The nanobody in this study covers a patch of a PDZ domain-containing protein from Oceanobacillus, where exposed β-strands run beside a short helix and the loop that follows it. Charged side chains mingle there with small hydrophobic ones, and one strand offers its backbone for hydrogen bonding.

Target sequence: MGIVHSSAKGNIGTEVLQVKESSTADTAEIKPNDIILEMDGDKITGYEAFELTLNKRAVHSYVHLIILRKNKRISVNCMVDNYPETY

Starting nanobody: QVQLQESGGGLVQPGGSLRLSCAASGRTFSISLMGWFRQAPGKGREFVASISSSGSYTDYTDSVKGRFTISRDNAKNTMYLQMNNLKPEDTATYYCARIQELDLDDYSVKNAHWGQGTQVTVSS

Co-folded model of the target and the binder:
Amino acid sequence: MGIVHSSAKGNIGTEVLQVKESSTADTAEIKPNDIILEMDGDKITGYEAFELTLNKRAVHSYVHLIILRKNKRISVNCMVDNYPETY
Amino acid sequence: QVQLQESGGGLVQPGGSLRLSCAASGRTFSISLMGWFRQAPGKGREFVASISSSGSYTDYTDSVKGRFTISRDNAKNTMYLQMNNLKPEDTATYYCARIQELDLDDYSVKNAHWGQGTQVTVSS
């Protein structure tokens, strides 16, 4: 997916810190400071929940995300890719 | 380029049912968040329902919950809206859309492609 992220406050999502240029997250227009709240209906409580949930998905499949951006909930699809989740 | 073609509209009595179809051209259907919107004469376009690319996530406006069902068949590049227990208030032109981002609080869309619309008329 091509993001650097960190657990958000209160076990409410994982906050996007950076988006790798030309990654599938970049193509989906995910932005720094977005908070990823859900993936395919599974609650994302933080960094580890995101990584565990994402690891269950097939490469090149699409996941549905609910993100929080500027206090608005946004529905978006994003492709799972082979990019390492390290920076 | 995405082209969307709605079908299945018509005239129906209150309490009746219709099934709308949205056929998409090209390969982008199976990867896209899709939705149905409607517009009654003299009103703005309003959200009806949305469905994620896999079909695992759906959302509906309150006035249609329990009566309408959104679905998709990615092998056929087609999205559906099954509309049951139709009411005069459901009378509108129904549009399908391919959506990049959908705001879940006010249902505004970003980078949407729209179909031509199909008319649904609910009248005795």

Residues are numbered sequentially along each chain, not by an antibody scheme. All structures and binding outcomes here are computed, and none has been measured. Each mutant is built on the best design so far, the incumbent, and compared with it.

## Mutant 1: Y57R, L104Y

In the binder's CDR2, Y57 rests on target H64 and I66. In CDR3, L104 packs against target I66, R73 and S75 and pairs its backbone with R73. This mutant's predicted affinity is far lower than the incumbent's. No reliable pose emerges, and either mutation could be responsible.

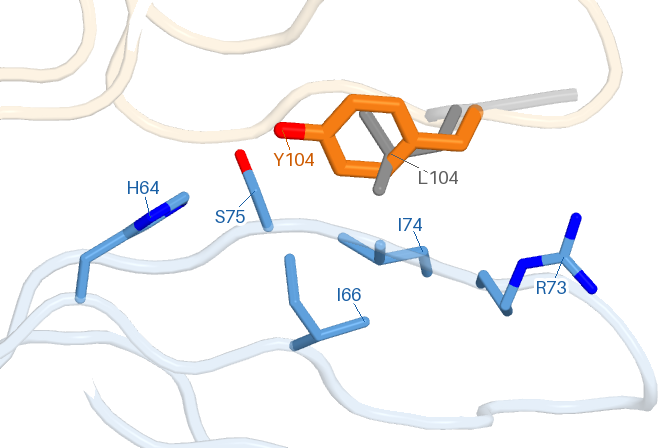
L104Y is shown with the old side chain in gray, the new one in orange, and target residues including I66, R73 and S75 in blue. The close-ups each come from a single predicted structure, whose polar contacts are dashed; the text counts only contacts that most of the models share.

## Mutant 2: Q100H, E101A, L104D

Besides L104, this mutant changes two other CDR3 residues. Q100 hydrogen-bonds to the backbone of target T27 and packs on E29, while E101 forms a salt bridge with target R69 and lies against I74 and V76. Swapping in all three is expected to leave a much weaker binder. Its placement is uncertain, though alanine clearly cannot form that salt bridge.

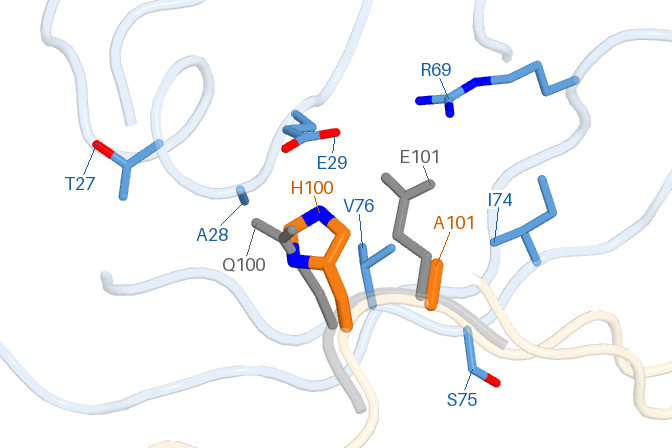
Q100H and E101A are shown near target T27, E29, R69, I74 and V76.

## Mutant 3: L104W

Here only the leucine against target I66, R73 and S75 changes. With tryptophan, the complex is predicted to form far less readily. No trustworthy pose results, but the large ring may be too bulky to sit where the backbones pair.

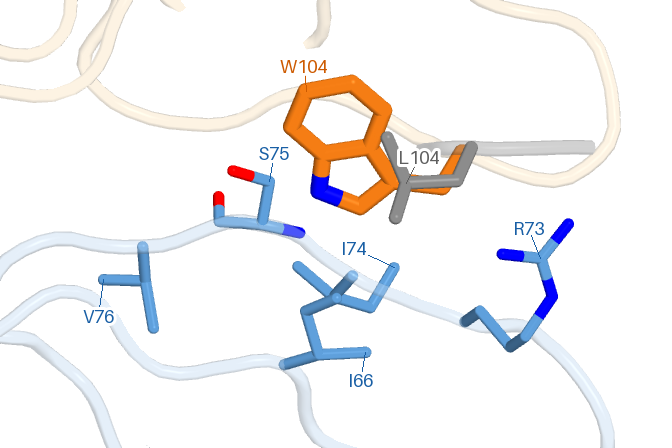
L104W, laid onto the earlier design's pose, is shown beside target I66, R73 and S75.

## Mutant 4: L33K, S53G, Y57W

L33, in CDR1, packs on target S75. S53, in CDR2, only grazes target Y62 and N77, and Y57 covers H64 and I66. Computed affinity falls far below the incumbent's. Without a dependable structure, the added charge, flexibility and bulk cannot be judged separately.

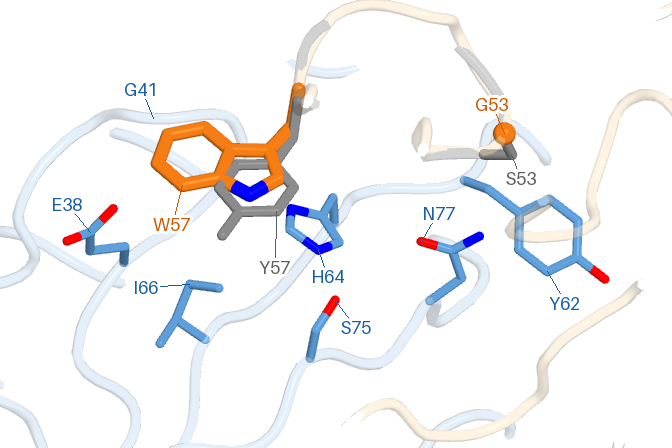
Y57W and S53G are shown near target Y62, H64, I66 and N77.

## Mutant 5: L102F, D103I

In CDR3, L102 pairs its backbone with target S75, and D103 packs on and forms a salt bridge with target K72. These mutations are predicted to weaken binding greatly. The pose is unresolved, so it is unclear whether the new shapes or the missing charge matter more.

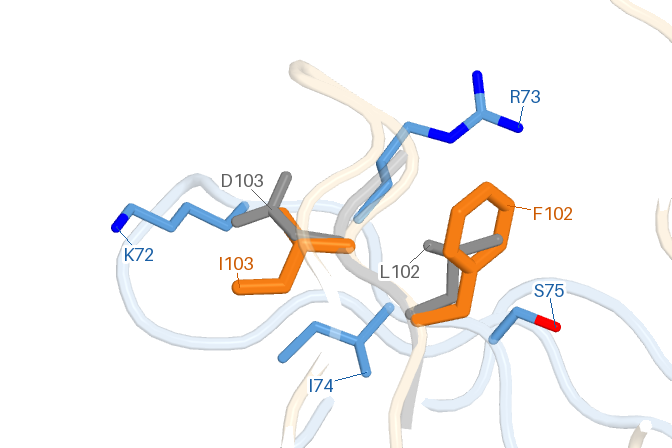
L102F and D103I are shown along target K72 to S75.

## Mutant 6: E101D

This mutation keeps the charge that pairs with target R69 but shortens the side chain lying on I74 and V76. If the binder undergoes E101D, the complex is expected to form much less readily. No credible pose is found. Charge alone is evidently insufficient, and reach probably matters.

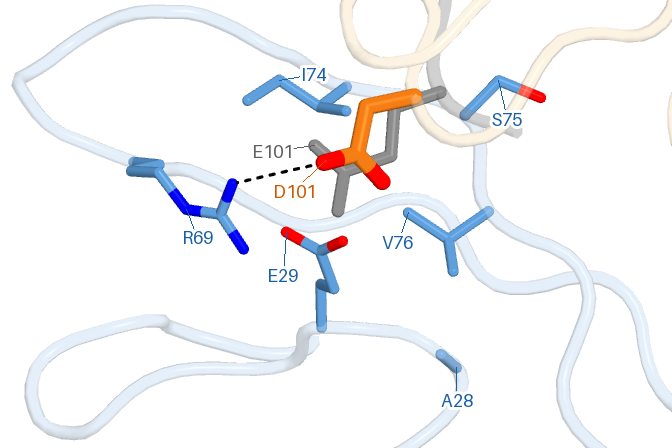
E101D is shown with target R69, I74 and V76.

## Mutant 7: Q100M, L104S, D105N

Q100 bonds to the backbone of target T27. L104 and its CDR3 neighbor D105 both bond to the backbone of target R73. The mutant's modelled affinity is far lower. Its position is uncertain, and although serine gives up leucine's hydrophobic surface, the other mutations may contribute too.

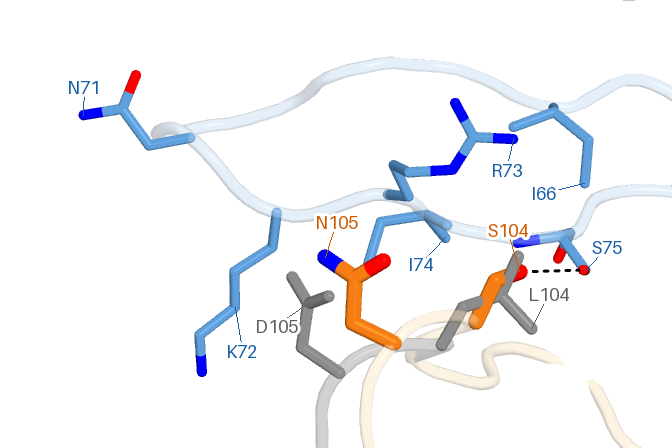
L104S and D105N are shown near target I66, K72, R73 and S75.

## Mutant 8: L33F, S53H, E101Y

Rings replace L33 on target S75, S53 near Y62 and N77, and E101 at R69. Swapping them in is predicted to leave a weaker binder. F33 spreads across target H64, S75 and N77, and H53 packs on Y62 and bonds to its backbone. Y101, however, retains only I74, and binder Q100 slips off target E29. The gains perhaps cannot repay these losses.

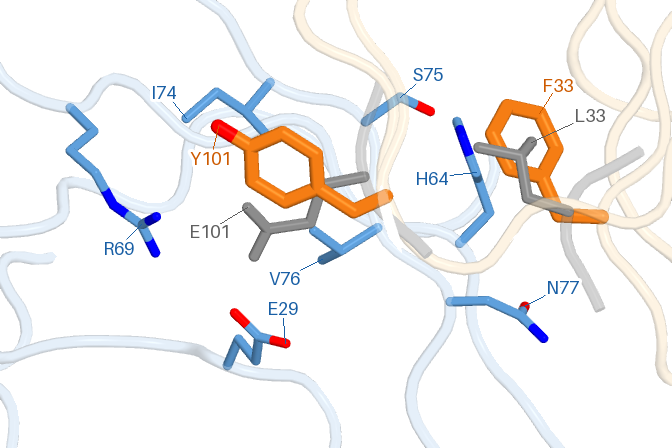
E101Y and L33F are shown with target H64, R69, I74, S75 and N77.

## Mutant 9: S56M, E101L

S56, in CDR2, merely brushes target D40, whereas E101 engages R69, I74 and V76. With both mutations, the complex is computed to form far less readily. No pose is well supported. Leucine's inability to bond with R69 is a plausible cause, though S56M is not excluded.

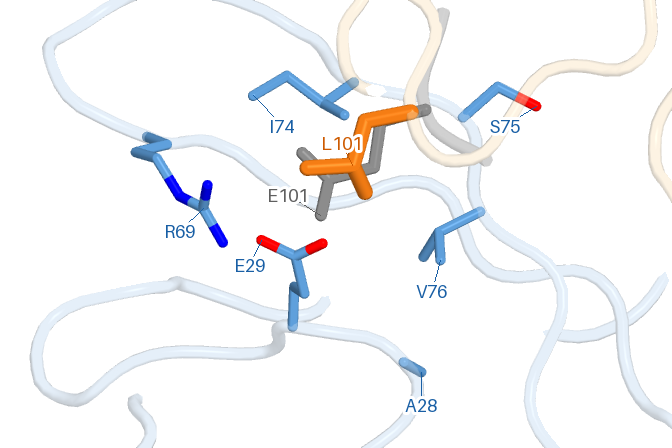
E101L is shown near target R69, I74 and V76.

## Mutant 10: Q100H, E101F, K110Y

Q100 touches target T27 and E29, and E101 pairs with R69. K110, later in CDR3, forms a salt bridge with target E29 while lying near the like-charged R69. Predicted affinity is much lower than the incumbent's. The model cannot settle on a placement, perhaps because the rings remove the binder's charge pairing with E29 and R69.

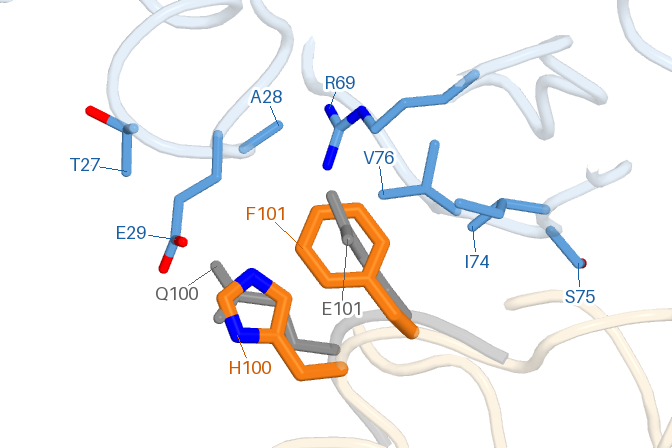
E101F and Q100H are shown beside target T27, E29, R69 and I74.

## Mutant 11: Y57T, D103I, L104I

β-branched residues replace Y57 on target H64 and I66, D103 on K72, and L104 on I66, R73 and S75. The result is expected to be a far weaker binder. There is no reliable structure to explain why. So far, every mutant altering L104 has fared badly, although only tryptophan was tested alone.

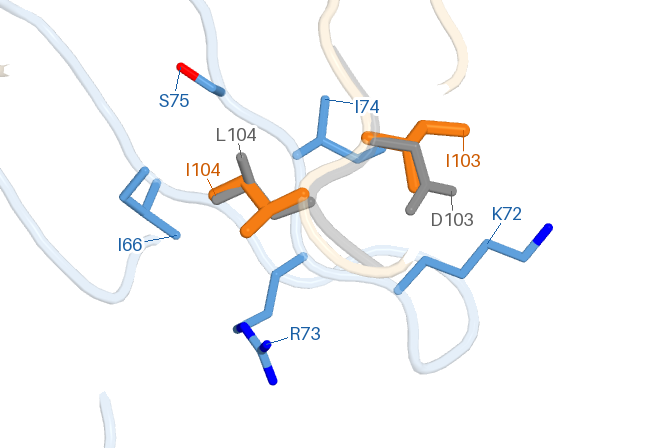
L104I and D103I are shown with target I66, K72, R73 and S75.

## Mutant 12: Q100N

This mutation shortens the amide side chain that reaches target T27 and E29. With Q100N, the complex is predicted to form less readily. Asparagine only skims target A28, E29 and S75 to N77. It seems too short either to keep the hydrogen bond or to pack firmly.

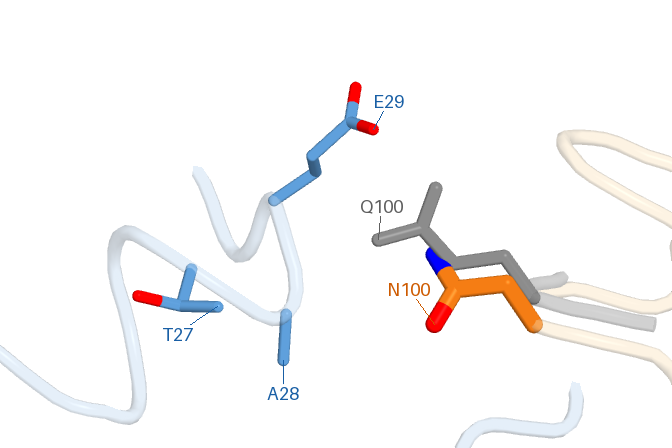
Q100N is shown beside target T27, A28 and E29.

## Mutant 13: Y57R, E101Q

Y57 lies on target H64 and I66, and E101 bridges to R69 while resting on I74 and V76. This mutant's computed affinity is higher, and it becomes the incumbent with both mutations.

R57 stays on target H64 and forms a salt bridge with E38, despite approaching the like-charged R73. Q101 keeps the I74 and V76 packing and hydrogen-bonds to R69 and to the backbone of A28 and E29. Glutamine has glutamate's reach but can also donate hydrogen bonds, which may suit this site. Elsewhere, binder L104 leaves target I66, N111 loses its bond to target E29, and K110 packs on E29 near target K31.

Neither mutation is isolated, but R57's presence here points to L104Y as the likelier problem in mutant 1.

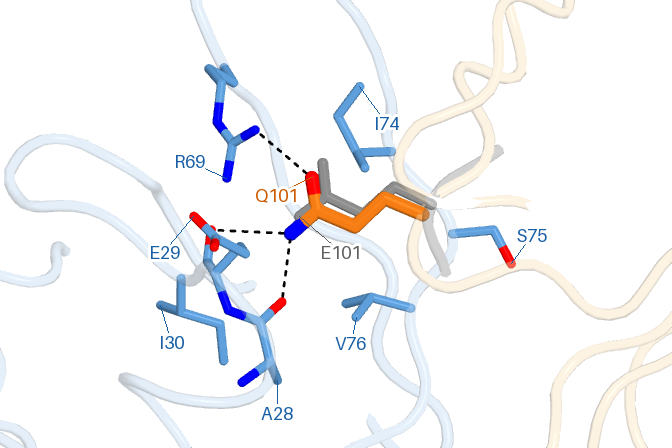
E101Q is shown with target A28, E29, R69, I74 and V76.

## Mutant 14: Q101L

Leucine replaces the glutamine bonded to target A28, E29 and R69. This swap is predicted to leave a much weaker binder. L101 still packs on target I74 and V76 but makes no hydrogen bonds. New bonds from binder S53 to target N77, and from Q100 and N111 to target E29, apparently cannot compensate. Position 101 seems to need a polar tip.

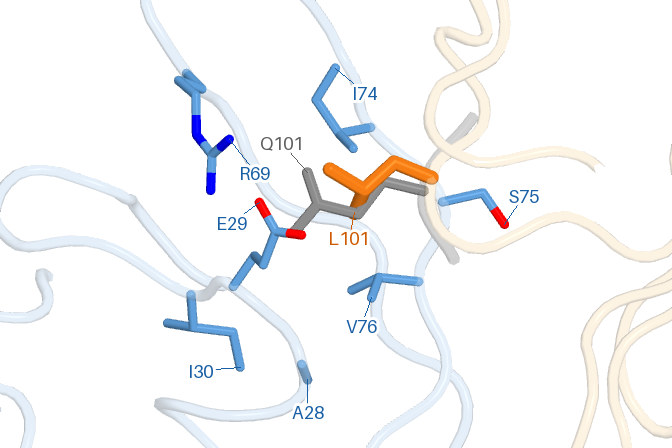
Q101L is shown with target A28, E29, R69, I74 and V76.

## Mutant 15: Q100L

Leucine now replaces the glutamine that bonds to target T27 and packs on E29. If the binder undergoes Q100L, the complex is expected to form more readily, so the mutation joins the incumbent. L100 gives up the hydrogen bond but packs on target A28 and E29, and binder N111 regains its bond to E29. Together with Q100N, this suggests that snug packing matters more here than an amide.

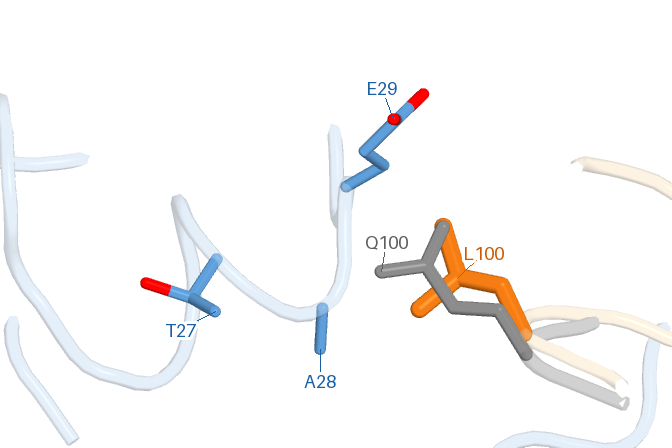
Q100L is shown beside target T27, A28 and E29.

## Mutant 16: Q101R, L102I, K110E

Q101 bonds to target A28, E29 and R69, L102 pairs with S75, and K110 bridges to E29. Modelled affinity is far below the incumbent's. No convincing pose appears, but repulsion is plausible: R101 would face target R69, and E110 would face target E29.

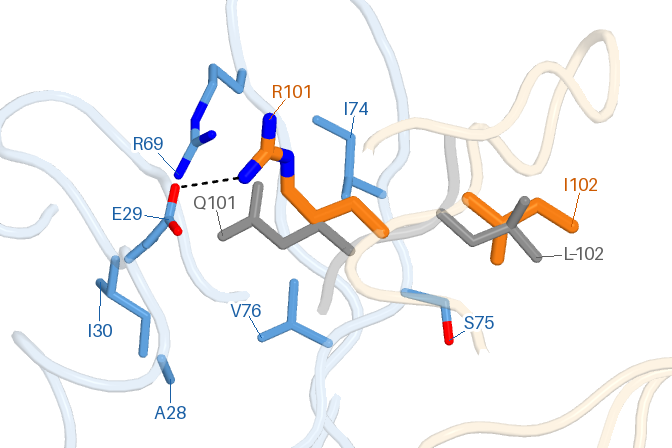
Q101R and L102I are shown near target E29, R69, I74 and S75.

## Mutant 17: S53G, Q101I, K110E

S53 lightly touches target Y62 and N77, while Q101 and K110 both engage E29. Swapping in these mutations is predicted to weaken the binder greatly. The pose remains undetermined. Losing the polar tip at 101 fits the Q101L result, so the cost of K110E itself is unknown.

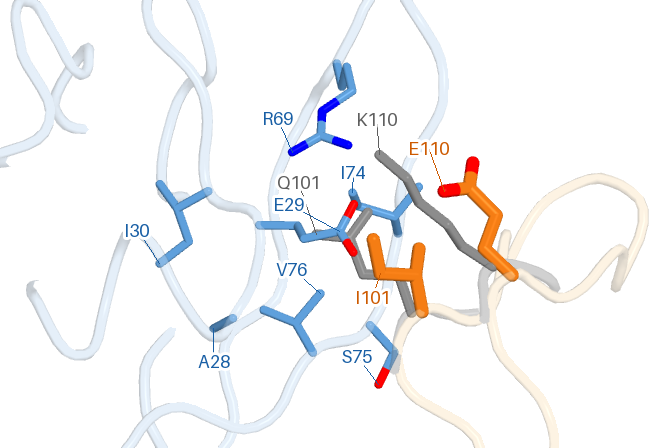
Q101I and K110E are shown with target A28, E29 and R69.

## Mutant 18: I31T, D103V, N111G

I31, in CDR1, packs on target Y62. In the incumbent, D103 packs on target K72 and I74, and N111, in CDR3, bonds to E29. With these mutations, the complex is computed to form more readily, and all three are carried forward.

T31 stays on Y62, V103 rests on K72, and G111 makes no lasting contact. These contacts do not explain the gain. Valine's preference for strands might help between the backbone-paired L102 and L104, but no mutation is isolated, and the similar D103I appeared only in poor combinations.

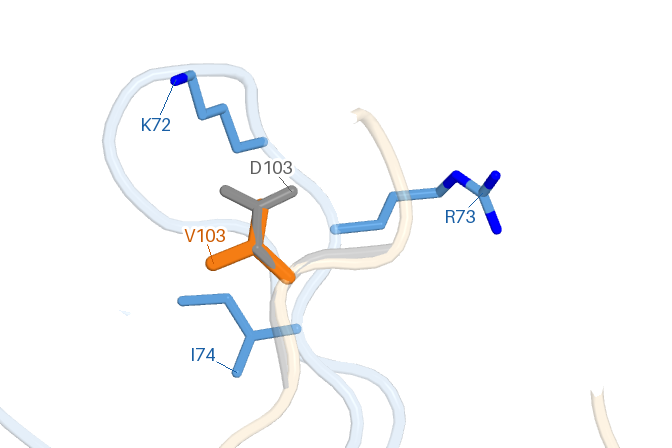
D103V is shown beside target K72, R73 and I74.

## Mutant 19: S52G, S53N

In CDR2, S52 packs on target H64, and S53 now hydrogen-bonds to N77 through both backbone and side chain. This mutant's predicted affinity is lower. G52 scarcely reaches H64. N53 packs on target Y62 and N77 and bonds to the Y62 backbone, while binder R57 gains contact with target I66. Losing the serines' H64 packing and N77 bonds probably outweighs these additions.

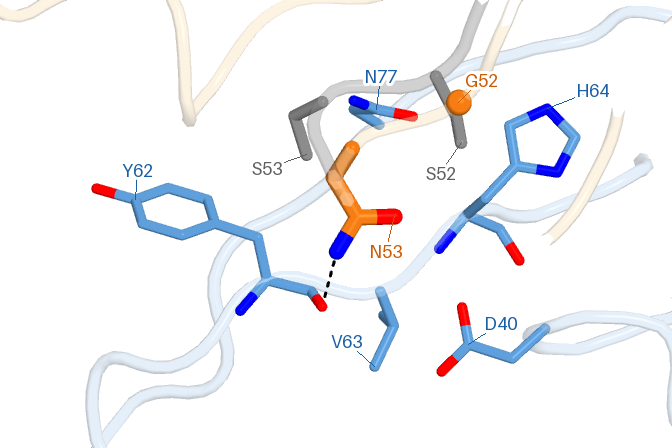
S53N and S52G are shown with target Y62, H64 and N77.

## The final design

Mutant 18 is the best overall. It carries I31T, Y57R, Q100L, E101Q, D103V and N111G, has a confidently modelled interface, and is predicted to bind far better than the starting nanobody.

Final sequence: QVQLQESGGGLVQPGGSLRLSCAASGRTFSTSLMGWFRQAPGKGREFVASISSSGSRTDYTDSVKGRFTISRDNAKNTMYLQMNNLKPEDTATYYCARILQLVLDDYSVKGAHWGQGTQVTVSS

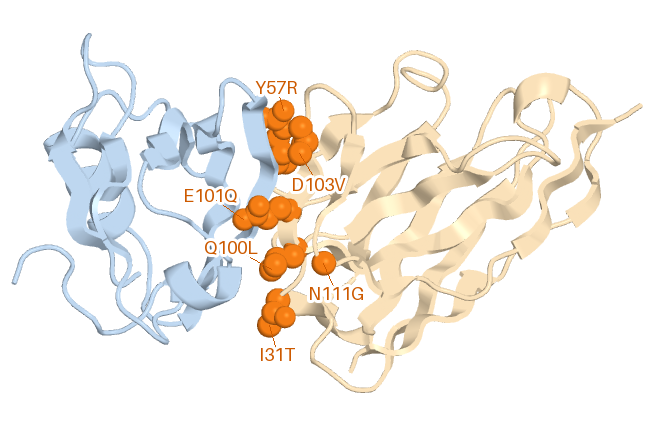
The whole final complex is shown with the target in pale blue, the binder in pale orange, and side chains that differ from the start as orange spheres.

## What this target wants

The predictions favor a CDR3 laid along the target's strand, with binder L102 and L104 pairing backbones with S75 and R73, and D105 also bonding to R73. Binder V103 packs on target K72, D106 forms a salt bridge with it, and K110 pairs with target E29. The clearest preferences are leucine at 100, against target A28 and E29, and a polar side chain of glutamine's length at 101, reaching R69 and the A28 and E29 backbone.

Around this core, the favored design places T31 on target Y62, L33 on S75, and S52 and R57 on H64, with S53 bonding to N77. The salt bridge from R57 to target E38 is absent from the final model, so it should not be relied on.

The predictions disfavor shortened or purely hydrophobic side chains at 101, asparagine at 100 and tryptophan at 104. Other replacements at 102, 104 and 110, and of the serines at 52 and 53, also fared poorly, but only in combinations, so those warnings are less certain.